The surface covered by this nanobody lay in the C-terminal part of a polymer-forming cytoskeletal protein from Clostridium sp., where strands rich in valine, leucine and isoleucine were bordered by loops carrying glycine, serine, aromatic and charged residues. Everything said here about structures and binding was drawn from computed predictions, not from measurement.

Target sequence, possibly a single domain of the protein: MENKSDMKISGSGSISSGVYNDIKISGSGGILGDVDCNDIKISGSASCKGEIKANNLKVSGSSSFYKDVEVKEFLKIM

Starting nanobody (VHH): QVQLVESGGGLVQPGGSLRLSCAASGSLSGFSITGWYRQAPGEQRESVASMLSRTASAYADSVKGRFTISRDNAKNTVALQMNSLKPEDTAVYYCHAYRYENGRGYHYWGQGTQVTVSS

Computed backbone of the complex, before any changes:
């Protein structure tokens, strides 16, 4: 059985490079390096400095992406 | 306010190529995300490719390596180069633009252009 950690960041917190299950970032937080995950939702004005590999990505607000994103199932702009 | 008009769709053989273009009636400089979606009969509209910034792109796994999204600021257009087309790429393709302003997200869609991949 493989269970990866969920991550929820709000305010100004950050996520390091790594492999995660579900990620939710809001406010002005960010991703500092490359991440691999299942579902990821990024909102507010987050800063995403690494590559993102996800099955599903949901994006809203005015977040910044500095490297490419690979989405295996769907991308939704909310 | 912006209006989006797609062009470049049509009938093509498997293995062929098409280039879709989306002309905007106003400047796209205020739009943080631009992209292409598609919808086949009986299916939900799905993301194909998006420019998430001037330098970052996202692609559906099913089209990666075959499709390339680009944006031409001088012509105020967004393009989708579609190579190695397959019958499963048959769909109506929609241009999409997204801008975030005053705490709200605004979505703009074109009317769609039909792409049919069949022998």
């Amino acid at each position: 059985m493989e269970n990866k950690s969920d991550m929820k960041i709000s305010g100004s917190g950050s996520i390091s490079s790594g492999v995660y299950n579900d990620i939710k970032i809001s406010g002005s937080g960010g991703i500092l390096g490359d991440v691999d995950c299942n579902d990821i939702k990024i909102s507010g004005s987050a800063s995403c400095k690494g590559e993102i590999k996800a099955n599903n990505l949901k994006v809203s607000g005015s977040s910044s992406f500095y490297k490419d994103v690979e989405v295996k199932e769907f991308l939704k702009i909310m | 306010q912006v209006q989006l008009v797609e062009s470049g769709g049509g009938l093509v053989q498997p293995g062929g190529s098409l280039r879709l273009s989306c002309a905007a009636s106003g400047s796209l400089s205020g739009f943080s995300i631009t992209g292409w979606y598609r919808q086949a009969p009986g299916e939900q509209r799905e993301s194909v490719a998006s420019m998430l910034s001037r330098t970052a792109s996202a692609y559906a796994d099913s089209v990666k390596g075959r499709f390339t999204i680009s944006r031409d600021n001088a012509k105020n257009t967004v393009a989708l180069q579609m190579n190695s087309l397959k019958p499963e790429d048959t769909a109506v393709y929609y241009c999409h633009a997204y801008r975030y302003e005053n705490g709200r997200g605004y979505h703009y869609w074109g009317q769609g252009t039909q792409v049919t991949v069949s022998s």

Residues were numbered sequentially along each chain, not by an antibody scheme. In the starting model, CDR2 ran alongside the target: binder Leu52 and Ala56 rested against target Phe65, and the main chain of binder Ser57 paired with that of target Val69. Framework Asp61 continued the pairing with target Val71, while framework Lys64 formed a salt bridge with target Glu70. Ile33 of CDR1 and His96, Tyr98 and His107 of CDR3 gathered around target Ile77. All edits were made in the nanobody, and each variant was compared with the parent, the best design up to that point.

Y59N was predicted to improve binding. Tyr59 in CDR2 had only grazed target Val69 and Val71, whereas Asn59 formed a main-chain hydrogen bond with Val69. Since that bond used backbone atoms, the smaller side chain probably helped by letting the two chains settle together. Binder Tyr100 lost its contact with target Ser62, but the variant still became the parent.

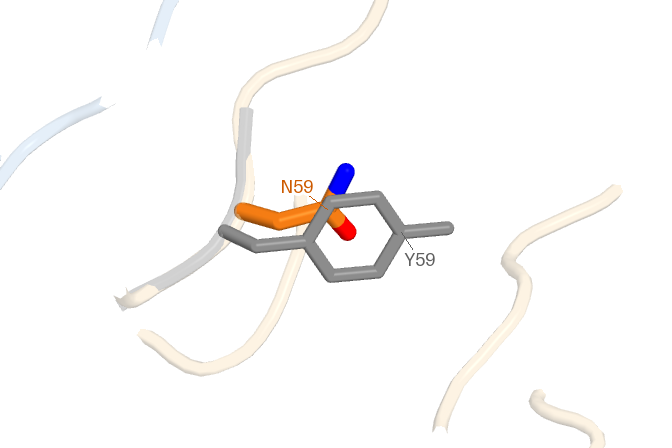
Y59N, with the old side chain in gray and the new one in orange; target residues, blue in the close-ups, are too distant to be drawn here. Here and below, any dashes link polar atoms that lie close in one sampled model; the description keeps to bonds found in a majority of the models.

S53Y/A56K/H107L was predicted to weaken binding greatly. The variant could not be placed reliably on the target, so its new contacts were unknown. In the parent, Ser53 of CDR2 hydrogen-bonded to the backbone of target Phe65, Ala56 fitted against target Phe65 and Lys67, and His107 of CDR3 both touched target Ile77 and bonded to its backbone. Larger CDR2 side chains may have crowded the loop, and leucine could not reproduce the histidine's hydrogen bond. The parent was kept.

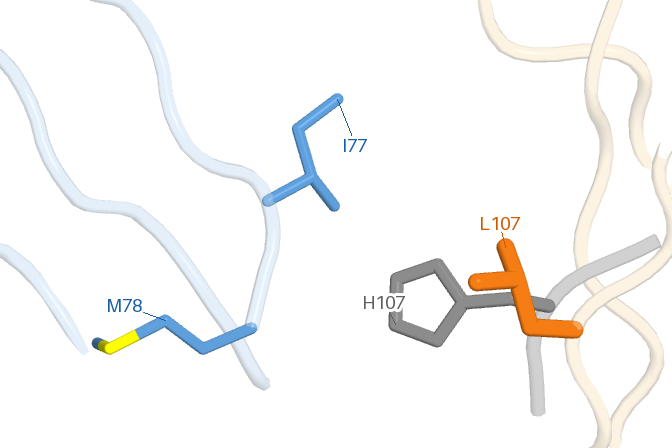
H107L beside target Ile77 and Met78, with the variant laid onto the parent's pose.

I33S/N59K/Y98F gave a far poorer predicted binder, again without a dependable binding mode. Serine reduced the nonpolar surface that position 33 offered to target Ile77, and phenylalanine lacked the hydroxyl with which Tyr98 had reached the backbone of target Gly61. Lysine put a long, charged chain where Asn59 paired with target Val69. The effects could not be separated, and none of the edits was retained.

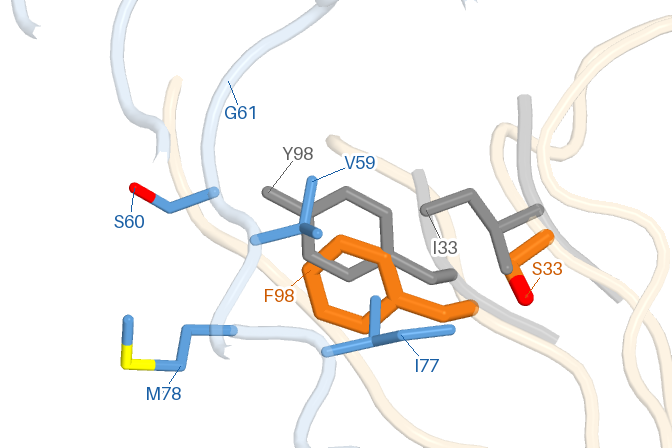
Y98F and I33S near target Val59, Ser60, Gly61, Ile77 and Met78.

With L52R/S57H/Y100T, the modelled interaction got much weaker and the pose became uncertain. Leu52 had lain against target Phe65 and Val69, a hydrophobic setting likely to suit arginine poorly. Histidine added bulk where the backbone of Ser57 bonded to target Asp68 and Val69, and threonine may have been too short to replace Tyr100 against target Gly61. The variant was set aside.

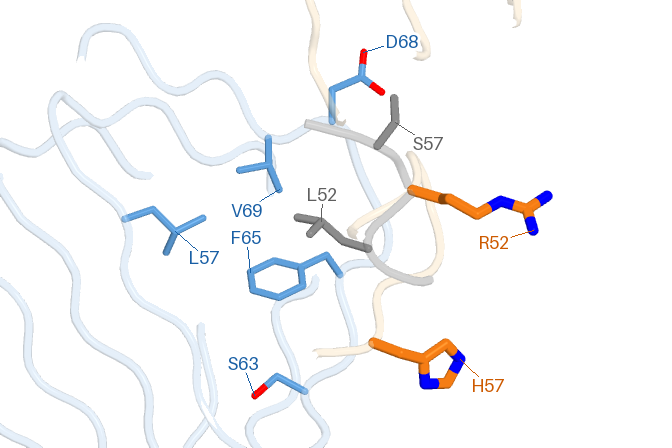
L52R and S57H with target Leu57, Ser63, Phe65, Asp68 and Val69.

I33F alone was expected to reduce affinity sharply. The parent's Ile33 sat against target Ile77, and phenylalanine preserved the hydrophobic character while changing size and shape. The ring may not have fitted among its neighbours in this parent, although no trustworthy complex emerged to show a clash. Ile33 stayed.

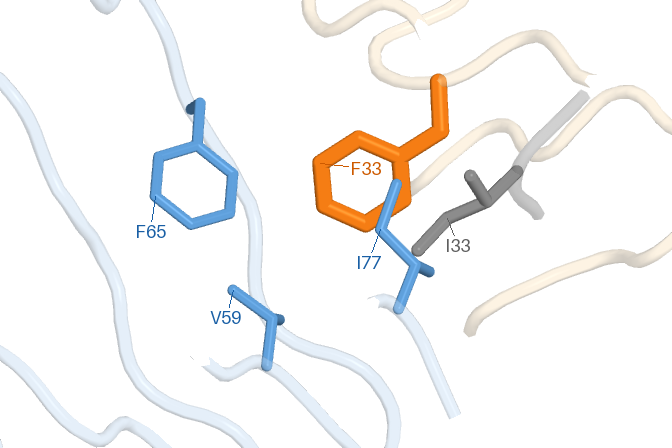
I33F next to target Val59, Phe65 and Ile77.

I33F/G105A was likewise predicted to impair binding severely. Besides replacing the isoleucine that met target Ile77, it added a methyl group at CDR3 Gly105, which had no persistent contact with the target. The binding mode remained unresolved, so the alanine had not rescued the phenylalanine, and the pair was dropped.

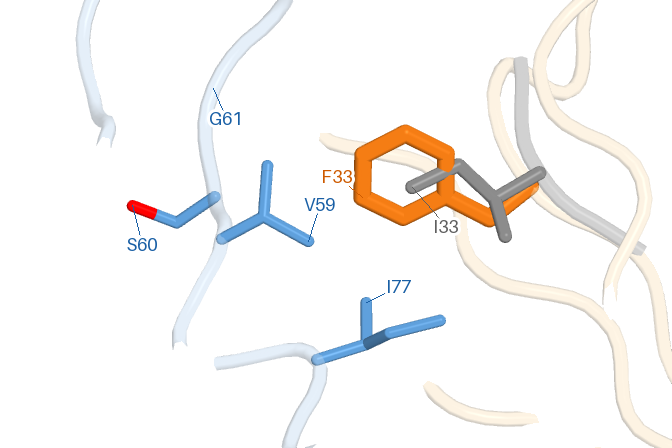
I33F near target Val59, Ser60, Gly61 and Ile77, superposed on the parent's pose.

G105A by itself also made a much poorer predicted binder, with no reliable placement. The contacts did not explain this, as Gly105 had no steady partner to lose. Glycine allows backbone angles that are unfavorable for other residues, and CDR3 may have needed that freedom. The glycine was kept.

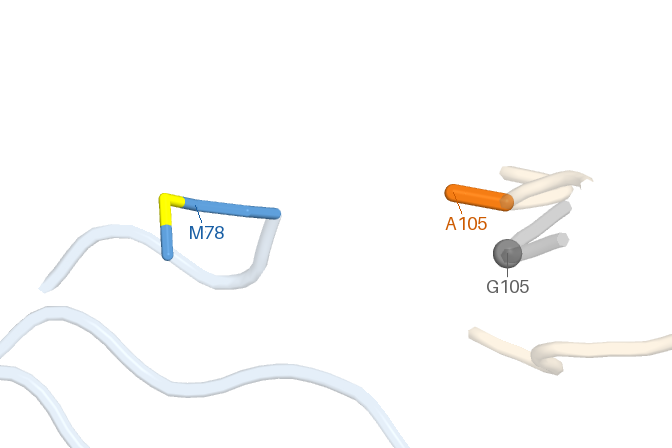
G105A and target Met78, with the variant placed in the parent's pose.

T55Y/S57A/Y98V was predicted to strengthen binding. Thr55 in CDR2 had merely brushed target Phe65, Tyr66 and Asp68, while Tyr55 settled against Tyr66, ring meeting ring. Ala57 preserved the bonds to target Asp68 and Val69, which came from its main chain and needed no serine hydroxyl. Val98 gave up the hydrogen bond to target Gly61 and made only faint contact with target Ile77.

Elsewhere, binder Ser32 gained a hydrogen bond to target Ser62, and binder Tyr100 gained contact with target Ser60 and a bond to the backbone of target Met78. Shrinking residue 98 may have let these neighbours move in, but no edit could be credited individually. All three passed into the new parent.

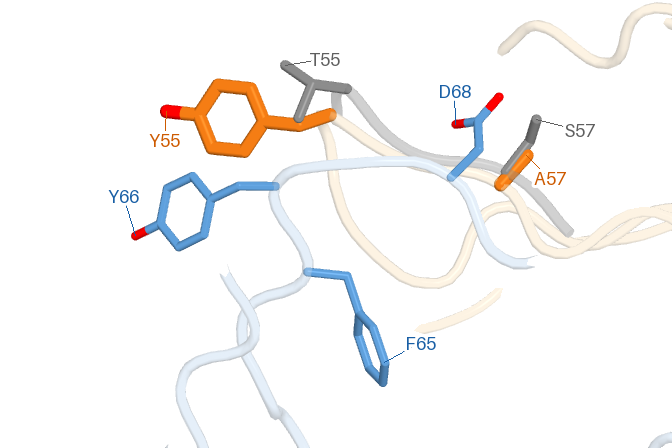
S57A and T55Y alongside target Phe65, Tyr66 and Asp68.

For S53L/Y55R/H96V, the modelled interaction got far weaker and no convincing pose was found. Leucine could not supply the side-chain hydrogen bond from Ser53 to the backbone of target Phe65. Arginine replaced the ring resting on target Tyr66 with a flexible, charged group, and valine shortened the reach of position 96 toward target Ile77. Any of these could have contributed, and the parent stood.

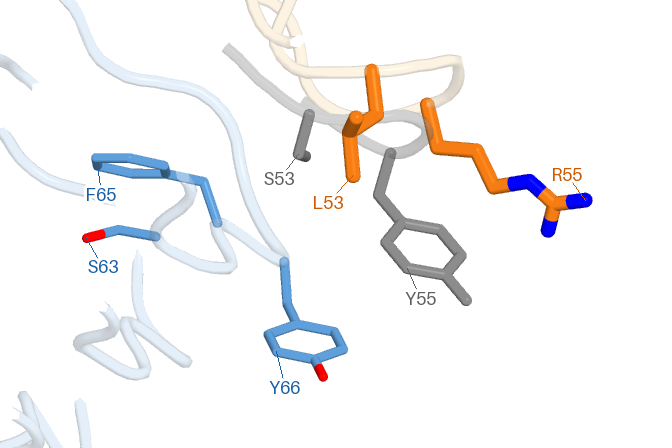
S53L and Y55R with target Ser63, Phe65 and Tyr66, overlaid on the parent's pose.

V98F/H107M was expected to reduce affinity substantially, and left the orientation on the target in doubt. Phenylalanine returned a large ring to a position where valine only skimmed target Ile77, possibly disturbing the rearranged contacts nearby. Methionine could offer Ile77 a nonpolar surface, but not the hydrogen bond that His107 made to its backbone. Neither edit was carried forward.

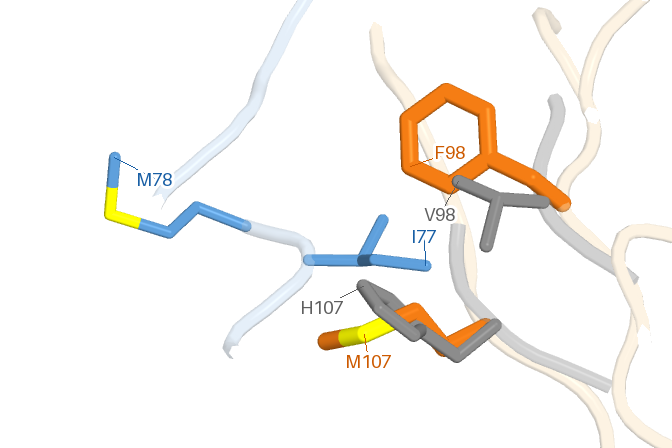
H107M and V98F by target Ile77 and Met78, shown in the parent's pose.

A56E/G105S was predicted to impair binding heavily, with no settled pose to inspect. Although Ala56 touched target Lys67, a plausible partner for glutamate, it also lay against target Phe65 and near target Asp68, where a larger, acidic group may have been unwelcome. Gly105 had only a glancing contact with target Met78, and serine may have restricted the loop as alanine could have done. The variant was discarded.

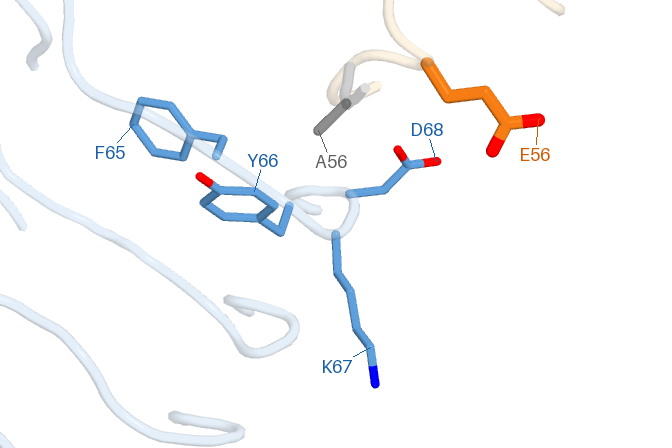
A56E among target Phe65, Tyr66, Lys67 and Asp68, laid onto the parent's pose.

Y55H/Y100F proved a far poorer predicted binder and could not be positioned with confidence. Histidine offered target Tyr66 a smaller, more polar ring. Phenylalanine kept the ring with which Tyr100 lay against target Ser60, Gly61 and Met78, but lacked the hydroxyl for bonding to the Met78 backbone. That loss may have mattered, though it was not tested alone. Both tyrosines remained.

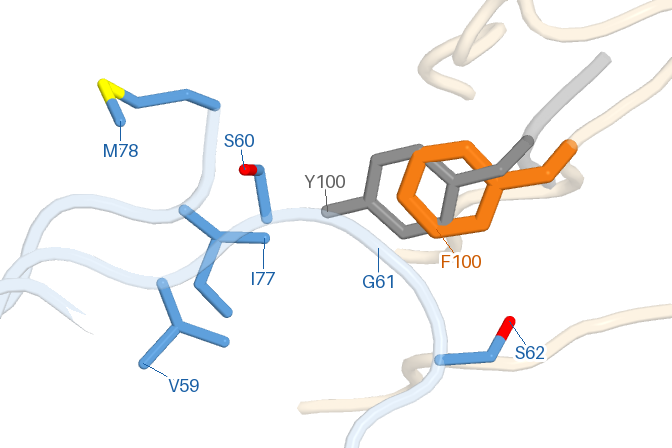
Y100F near target Ser60, Gly61, Ser62 and Met78, superposed on the parent's pose.

A57K/Y100G was predicted to weaken binding drastically. Glycine removed the whole Tyr100 side chain that had spanned target Ser60, Gly61 and Met78. Lysine at binder position 57 could in principle have attracted target Asp68, but might also have crowded the main-chain pairing with target Val69. The pose was too uncertain to tell, and the parent was unchanged.

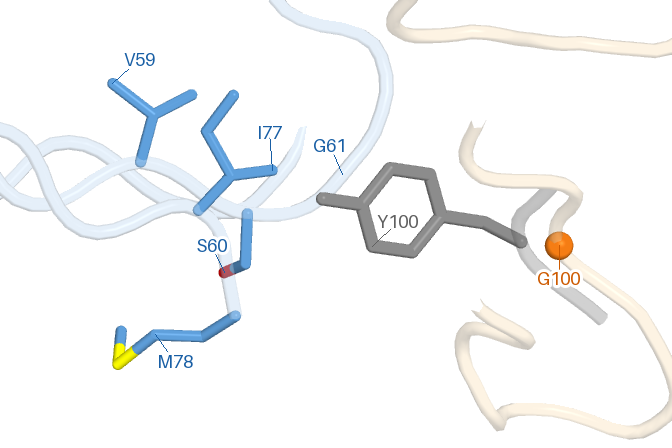
Y100G with target Ser60, Gly61, Ile77 and Met78, overlaid on the parent's pose.

I33N/N59L/Y100F made the modelled interaction much weaker, leaving no credible complex. Asparagine put a polar amide where Ile33 had met target Ile77, and Tyr100 again lost the hydroxyl directed at target Met78. Binder Asn59 by now paired with the backbones of both target Val69 and Val71. Leucine had the same main-chain atoms, so any harm there was probably indirect. These edits were rejected.

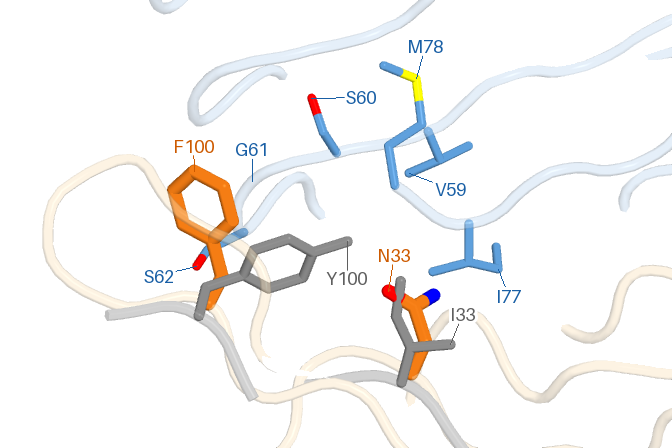
Y100F and I33N around target Val59, Ser60, Gly61, Ile77 and Met78.

S53M was expected to reduce affinity by a wide margin, and the variant had no dependable pose. Ser53 had nestled against target Phe65 while hydrogen-bonding to its backbone. This single edit suggested that the site needed a small side chain, a hydroxyl or both, a reading consistent with the earlier variants carrying tyrosine or leucine there. Ser53 was retained.

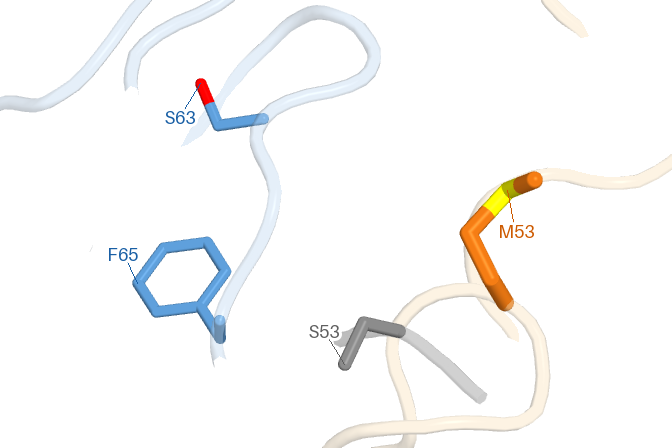
S53M beside target Ser63 and Phe65, placed in the parent's pose.

A56V/A57I/R99A yielded a much poorer predicted binder whose placement was ambiguous. Ala56 had fitted against target Phe65 and Lys67, and Ala57 had bonded through its backbone to target Asp68 and Val69. Adjacent β-branched residues may have been too bulky for so close an approach. Arg99 of CDR3 had no lasting target contact, although a role in shaping the loop could not be excluded. The parent was kept.

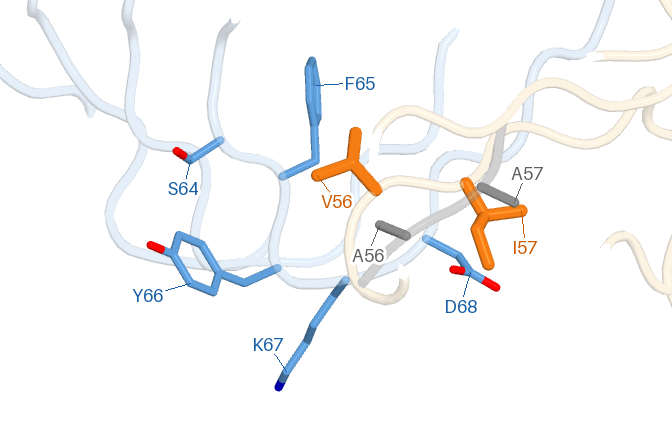
A56V and A57I along target Phe65, Tyr66, Lys67 and Asp68, shown in the parent's pose.

I33F/S50T was predicted to improve binding. Where Ile33 had contacted target Ile77, Phe33 extended across target Val59 and Ser60 as well. Ser50 in CDR2 had only lightly touched target Leu75 and Ile77, while Thr50, with its extra methyl group, sat against Leu75. Binder Ser32 switched its hydrogen bond from target Ser62 to the backbone of target Gly61, and His107 lost its bond to the Ile77 backbone.

The same phenylalanine had fared badly in the earlier parent. Thr50 may have accommodated it, or the intervening edits, notably the smaller Val98, may have made room, but no variant distinguished these possibilities. Both edits entered the parent.

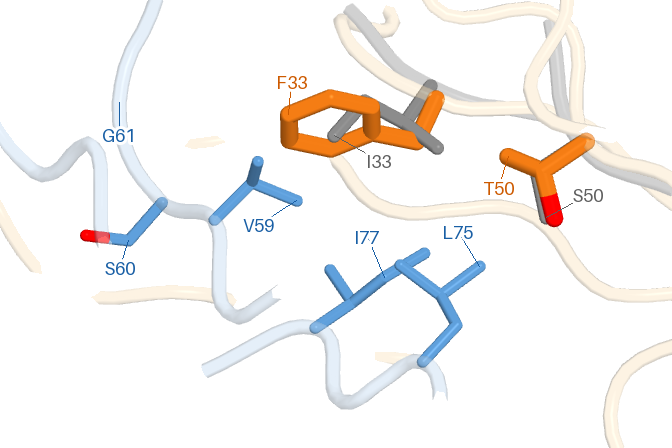
I33F and S50T facing target Val59, Ser60, Gly61, Leu75 and Ile77.

F33L/N59K/H107L was predicted to weaken binding markedly, and a well-defined pose was lost. Leucine may not have covered target Val59, Ser60 and Ile77 as Phe33 did, and lysine again replaced the asparagine paired with target Val69 and Val71. His107 touched target Ile77 without a hydrogen bond in this parent, so loss of that bond could not be the explanation here. Nothing was carried forward.

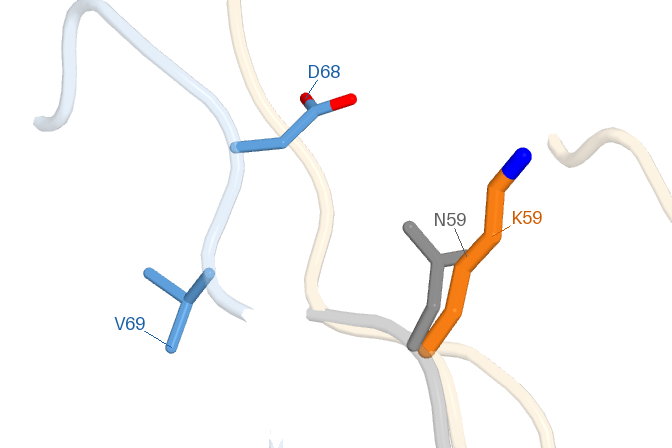
N59K next to target Asp68 and Val69.

With S32I, the modelled interaction got far weaker and the binding mode could not be established. Ser32 in CDR1 had hydrogen-bonded to the backbone of target Gly61. Isoleucine removed the hydroxyl and brought a branched, nonpolar group up to a glycine- and serine-rich loop, probably a poor match in both size and chemistry. Ser32 stayed.

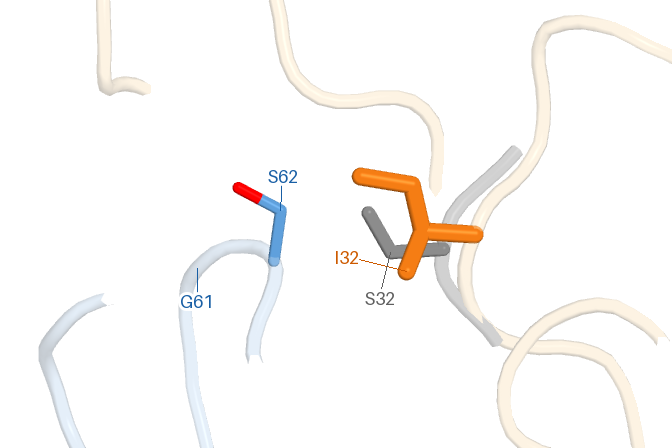
S32I by target Gly61 and Ser62, laid onto the parent's pose.

The best design overall therefore carried I33F/S50T/T55Y/S57A/Y59N/Y98V. It was a far better predicted binder than the starting nanobody, and its interface was modelled with confidence.

Final nanobody: QVQLVESGGGLVQPGGSLRLSCAASGSLSGFSFTGWYRQAPGEQRESVATMLSRYAAANADSVKGRFTISRDNAKNTVALQMNSLKPEDTAVYYCHAVRYENGRGYHYWGQGTQVTVSS

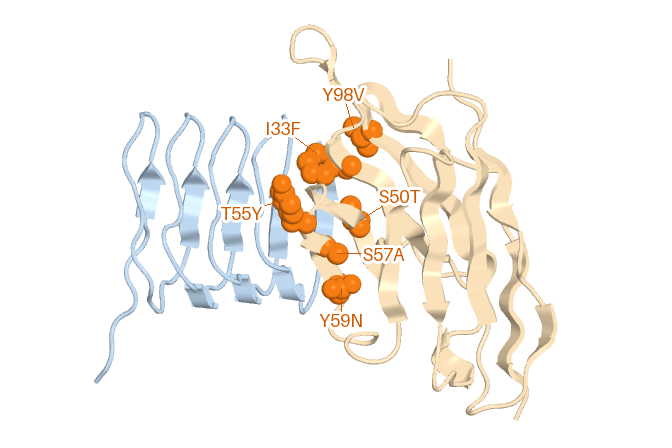
The whole final complex, with the target in pale blue, the binder in pale orange and the side chains that differ from the start as orange spheres.

Taken together, the predictions favored a binder that paired its backbone with target Val69 and Val71 through positions 57, 59 and 61, with compact residues at the first two, Ala57 and Asn59, and with Lys64 bridging to target Glu70. Around target Phe65 they favored a hydrophobic Leu52, a small hydrogen-bonding Ser53 and a small Ala56, together with an aromatic Tyr55 against target Tyr66. The patch of target Val59, Leu75 and Ile77 was best covered by Phe33, Thr50, Val98 and His107, with the ring at 33 favored only alongside the other retained edits. The loop at target Ser60 and Gly61, and the backbone of Met78, were suited by the hydroxyl-bearing Ser32 and Tyr100.

The predictions argued most directly against large nonpolar replacements for Ser32 or Ser53, and against replacing Gly105 despite its scant contact. Less certainly, because those edits came in groups, they disfavored bulk or charge at binder positions 52, 56, 57 and 59, polar residues at 33, and loss of the Tyr100 hydroxyl.